# A nanobody against an IclR family regulator

The target is an IclR family transcriptional regulator from Streptomycetaceae.

Target sequence: MSTASRGREDGLLGSGGPGGGPFGTLRRALRLLEAVDRRPDGATLAELARELTLPQEQVRLLAEELETEGYLVGLDGGWALGGAFTLLGTQHREPMVRARLHHRLEELREELGAAVYFSRYHDGELSVEAVCADEQAPAVHEWADFRATAHASAIGKCLLAQLDHDARLDHLARHPAARLTARTITETDRLLHRLDRQPATVPVLDLQEYSMDTVCAAVPIVAGSTVGCLATSLPVAQAHRLREAAELLAARATPLMLAMAV

The site spans a helix (A239, H240, L242, R243), strands (L205, L207, V215) and loops that include R183, V202, Q208, M212, V236 and A237. The binder is a 120-residue nanobody, numbered sequentially along its chain rather than by an antibody scheme.

Starting nanobody: QVQLQESGGGLVQAGGSLRLSCAASGSIGFIYMRGWYRQAPGKQRELVAAIIGDGRYLYANSVKGRFTISRDNAANTVYLQMNSLKPEDTAVYYCNVITIDDDDDLDLYWGQGTQVTVSS

Every structure and outcome here comes from prediction, and none from experiment. Each variant is compared with the reference, the best design so far. Substitutions always refer to the nanobody.

## CDR1 and CDR2 around target Q208 and V236

Y32W+D54T ranks lower than the starting design. In CDR1, Y32 lies against target R183 and L207 and hydrogen-bonds to Q208. W32 gives up R183 and that bond but reaches V215, V236 and A239. In CDR2, D54 grazes target M212, whereas T54 makes no lasting contact. This variant alone cannot show which substitution is responsible.

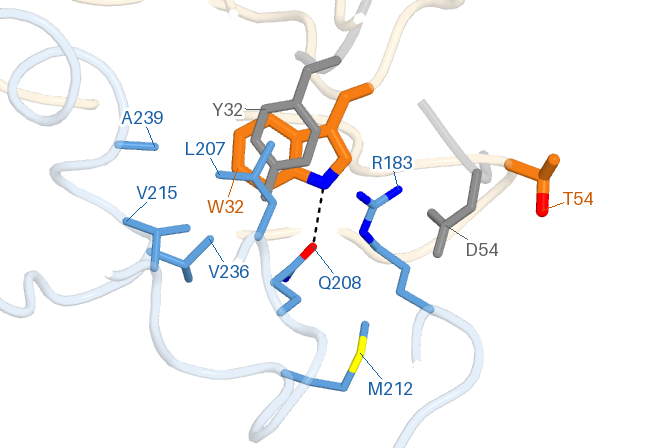
Y32W+D54T near target R183, L207, Q208 and M212, with old side chains gray, new ones orange and target residues blue. Each close-up shows one of several predicted models, with close polar atoms joined by dashes; the text goes by what most predictions agree on, which may be fewer bonds.

With L58S, the nanobody is far less likely to bind, by the model. L58 in CDR2 only brushes target V236, yet the serine variant has no reliable placement on the target. The leucine may shield the interface edge or support its own loop.

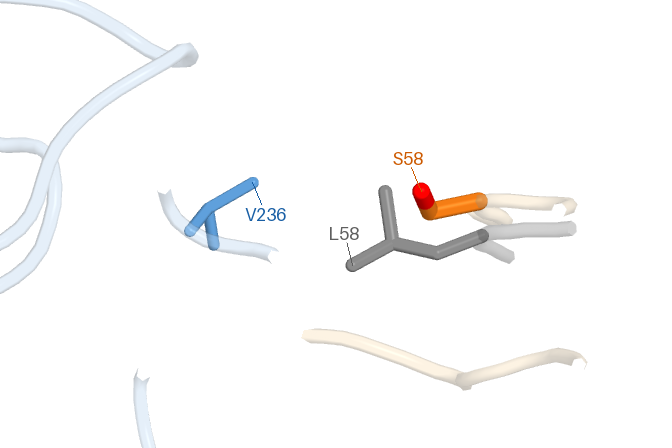
L58S beside target V236.

I52L is expected to reduce affinity. I52 in CDR2 skims target Q208, while L52 settles against V236, and framework Y37 gains a hydrogen bond to the backbone of target A237. These added contacts do not explain the loss.

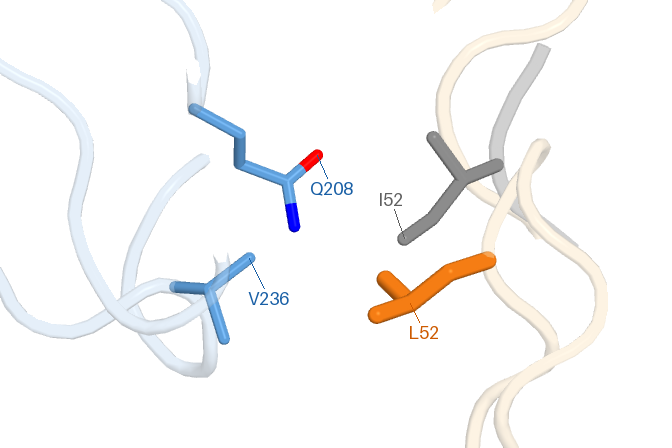
L52 replacing I52 near target Q208 and V236.

Y32W alone ranks higher and becomes the reference. The tryptophan leaves target R183 and L207 to cover V215, V236 and A239, this time keeping the hydrogen bond to Q208. Its larger ring probably buries more of this nonpolar patch. The comparison also points to D54T as the liability in the earlier pair.

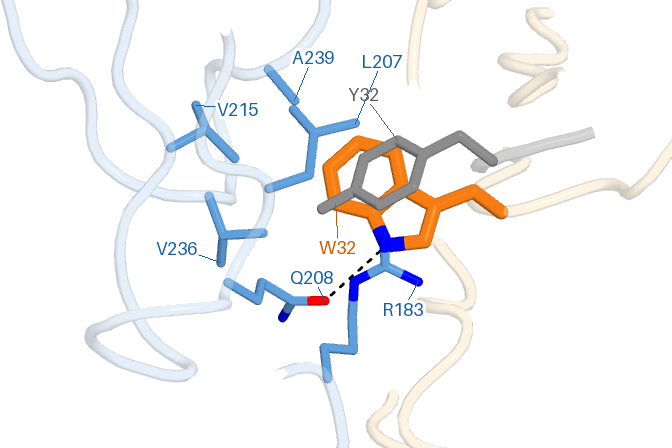
Y32W among target L207, Q208, V215, V236 and A239.

## CDR2 between target V236 and M212

Predicted affinity decreases sharply with I52Y. Isoleucine in this reference already rests on target V236, as does the tyrosine. Nanobody L108 gains contact with target R243, but W32 and D54 lose their hydrogen bonds to Q208, and D54 leaves M212. The bulky ring may be displacing its neighbors.

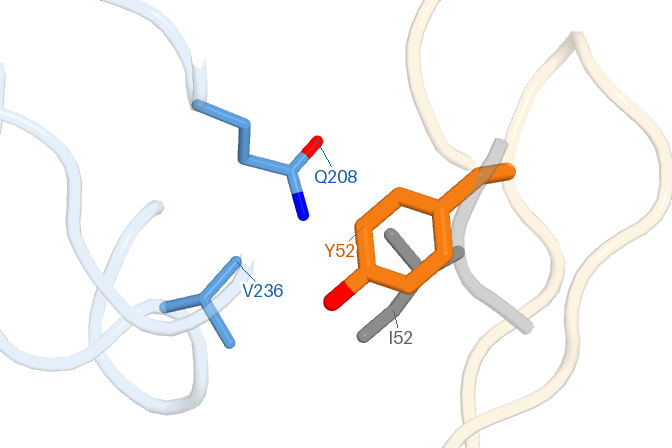
I52Y near target Q208 and V236.

R56H+L58F ranks far lower. In the reference, R56 lies along target M212, hydrogen-bonds to its backbone and forms a salt bridge with D213, while L58 touches A237. The variant yields no trustworthy binding geometry, and the two substitutions cannot be separated.

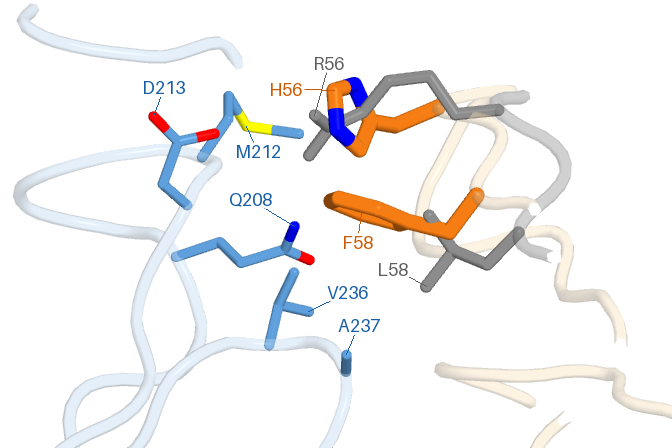
R56H+L58F near target M212, D213, V236 and A237.

R56Y is expected to enhance affinity and is carried forward. Tyrosine keeps the contact with target M212 without arginine's hydrogen bond or salt bridge. Aromatic rings pair well with methionine, which may outweigh exposed polar bonds. The neighbors shift too: I52 moves from target V236 to Q208, L58 meets V236, and D104 meets L205. W32 loses V236 and its bond to Q208, so that bond appears dispensable.

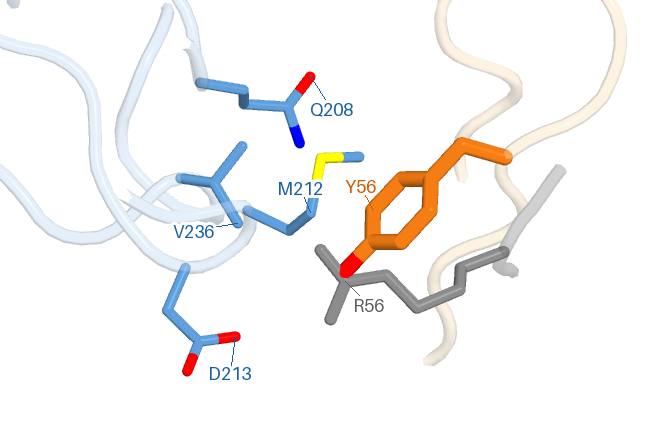
R56Y beside target M212 and D213.

## The CDR3 edge and its CDR1 and CDR2 neighbors

Predicted affinity increases with D104G, which joins the reference. D104 in CDR3 forms a salt bridge with target R194 and leans on L205, whereas glycine only grazes V202 and L205. Nanobody D103 also loses its salt bridge to R197, but D105 reaches V202 and I52 gains a backbone hydrogen bond to R183. Removing a charge from this very acidic loop may help it settle on nonpolar surface.

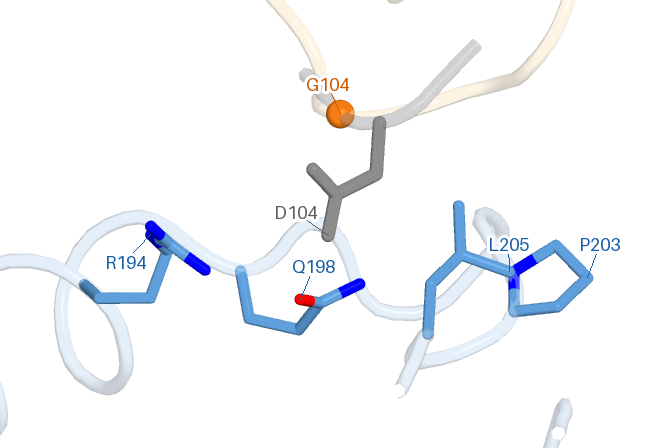
D104G near target R194 and L205.

On this new reference, I52Y ranks lower. Tyrosine keeps isoleucine's contact with target Q208 but trades the backbone bond to R183 for packing and a backbone hydrogen bond at V236. Y37 gains a bond to the A237 backbone, while L58 loses V236. Since leucine also ranks lower, isoleucine's compact, beta-branched shape may be what suits position 52.

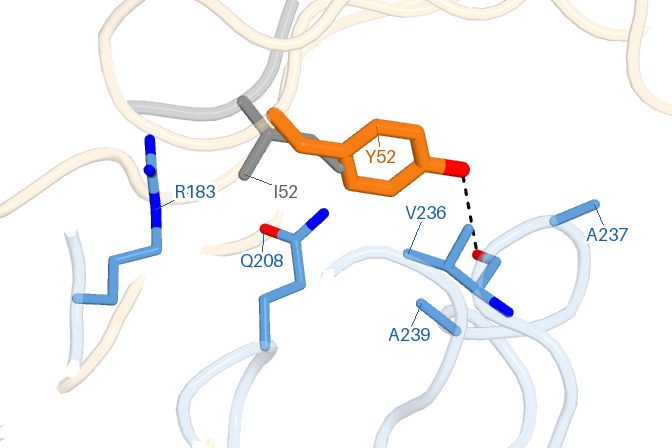
I52Y among target R183, Q208, V236 and A237.

M33Y+G104F makes the nanobody much less likely to bind, by the model. M33 in CDR1 has no persistent target contact, but Y33 presses on A239. F104 turns from target V202 and L205 toward R194 and R197. Either large ring could be at fault.

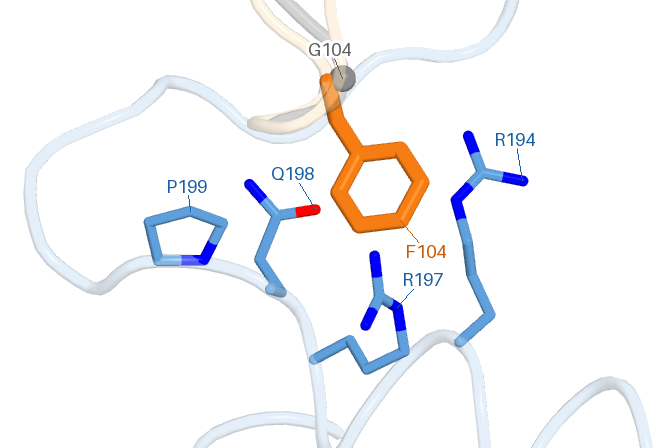
G104F near target R194 and R197.

M33Q+D105R ranks higher, and both substitutions are kept. Q33 lightly touches target A239, which methionine does not, and R105 rests on V202 as aspartate does. The contacts say little about the gain. A less acidic CDR3 is one possible reason, but neither substitution is tested alone.

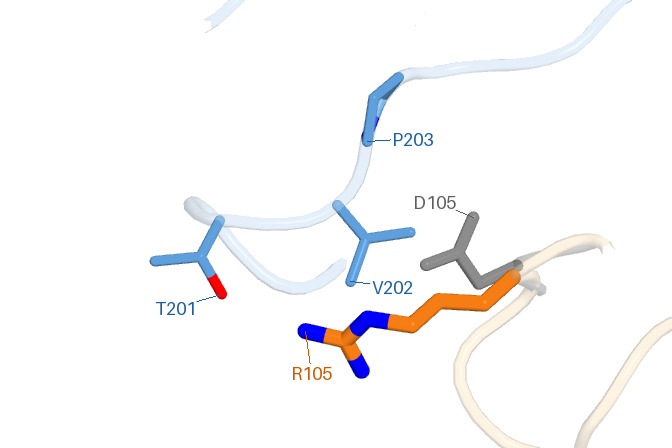
D105R beside target T201, V202 and P203.

G104H leaves predicted affinity about the same, so glycine stays. Histidine exchanges the faint contacts with target V202 and L205 for packing against R194, which suggests there is room for a side chain here.

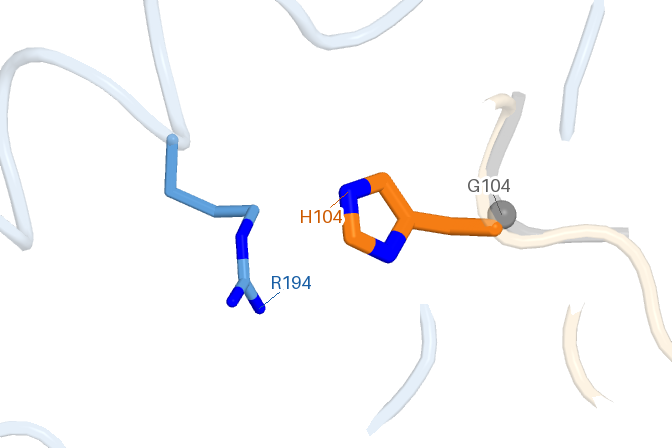
G104H beside target R194.

W32S is expected to reduce affinity greatly. In the reference, W32 spans target L207, Q208, V215 and A239, and with serine the model finds no dependable arrangement of the complex. A small polar side chain presumably leaves this patch unfilled.

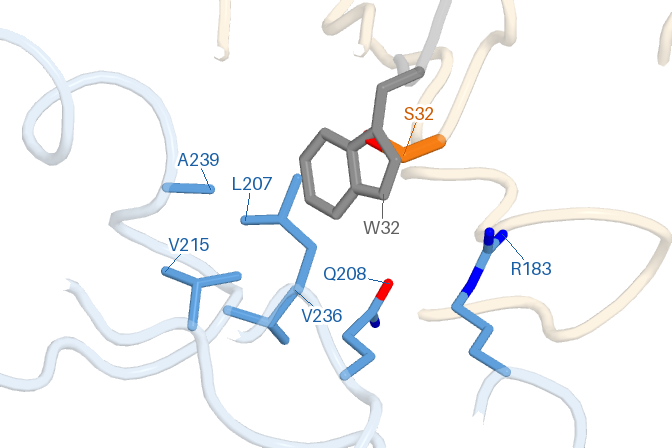
W32S among target L207, Q208, V215 and A239.

G104F alone ranks level with the reference and is not adopted. Unlike glycine, phenylalanine lies against target R194, R197 and Q198, and D102 gains a backbone hydrogen bond to R197, all without evident benefit. This implicates M33Y in the earlier pair, although the background has changed. It also suggests that D104G helps by removing aspartate rather than by being small.

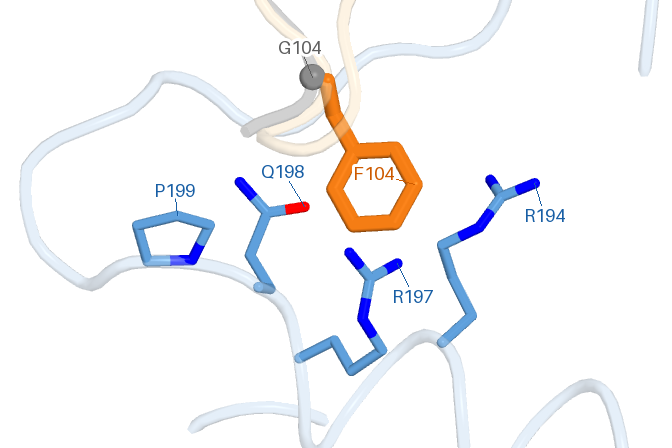
G104F near target R194, R197 and Q198.

## What this target wants from a binder

The best design overall is Y32W+M33Q+R56Y+D104G+D105R. It ranks far higher than the start, and its interface is predicted with confidence.

Final nanobody: QVQLQESGGGLVQAGGSLRLSCAASGSIGFIWQRGWYRQAPGKQRELVAAIIGDGYYLYANSVKGRFTISRDNAANTVYLQMNSLKPEDTAVYYCNVITIDDDGRLDLYWGQGTQVTVSS

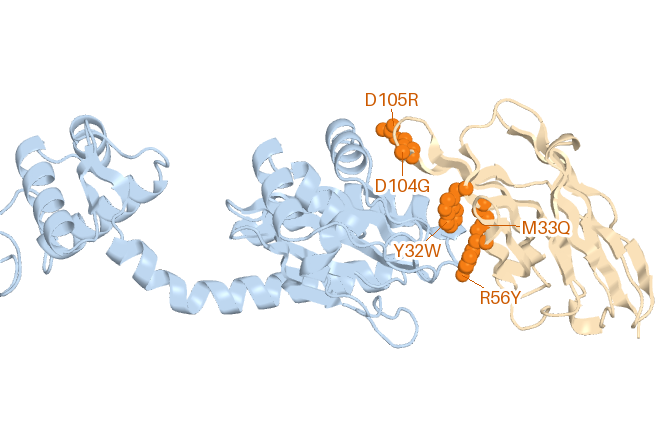
The final complex, with the target pale blue, the nanobody pale orange and the side chains that differ from the start as orange spheres.

The predictions favor a large aromatic at nanobody position 32, with tryptophan covering target L207, Q208, V215 and A239. In CDR2, they favor isoleucine at 52 by Q208, tyrosine at 56 on M212 and leucine at 58 on V236 and A237. Glycine, histidine and phenylalanine perform alike at 104, while Q33 and R105 are supported only as a pair.

Other contacts go untested. Framework Y37 and W110, with L108 in CDR3, surround target H240, and L47 meets A237. I98, I100 and L106 supply nonpolar packing on the helix and strands, and D107 forms a salt bridge with R243.

The model disfavors serine at 32 or 58, leucine or tyrosine at 52, aspartate at 104 and, less directly, threonine at 54 and tyrosine at 33. Overall, it appears to favor well-fitted nonpolar packing over peripheral salt bridges, and extra contacts alone do not ensure a higher rank.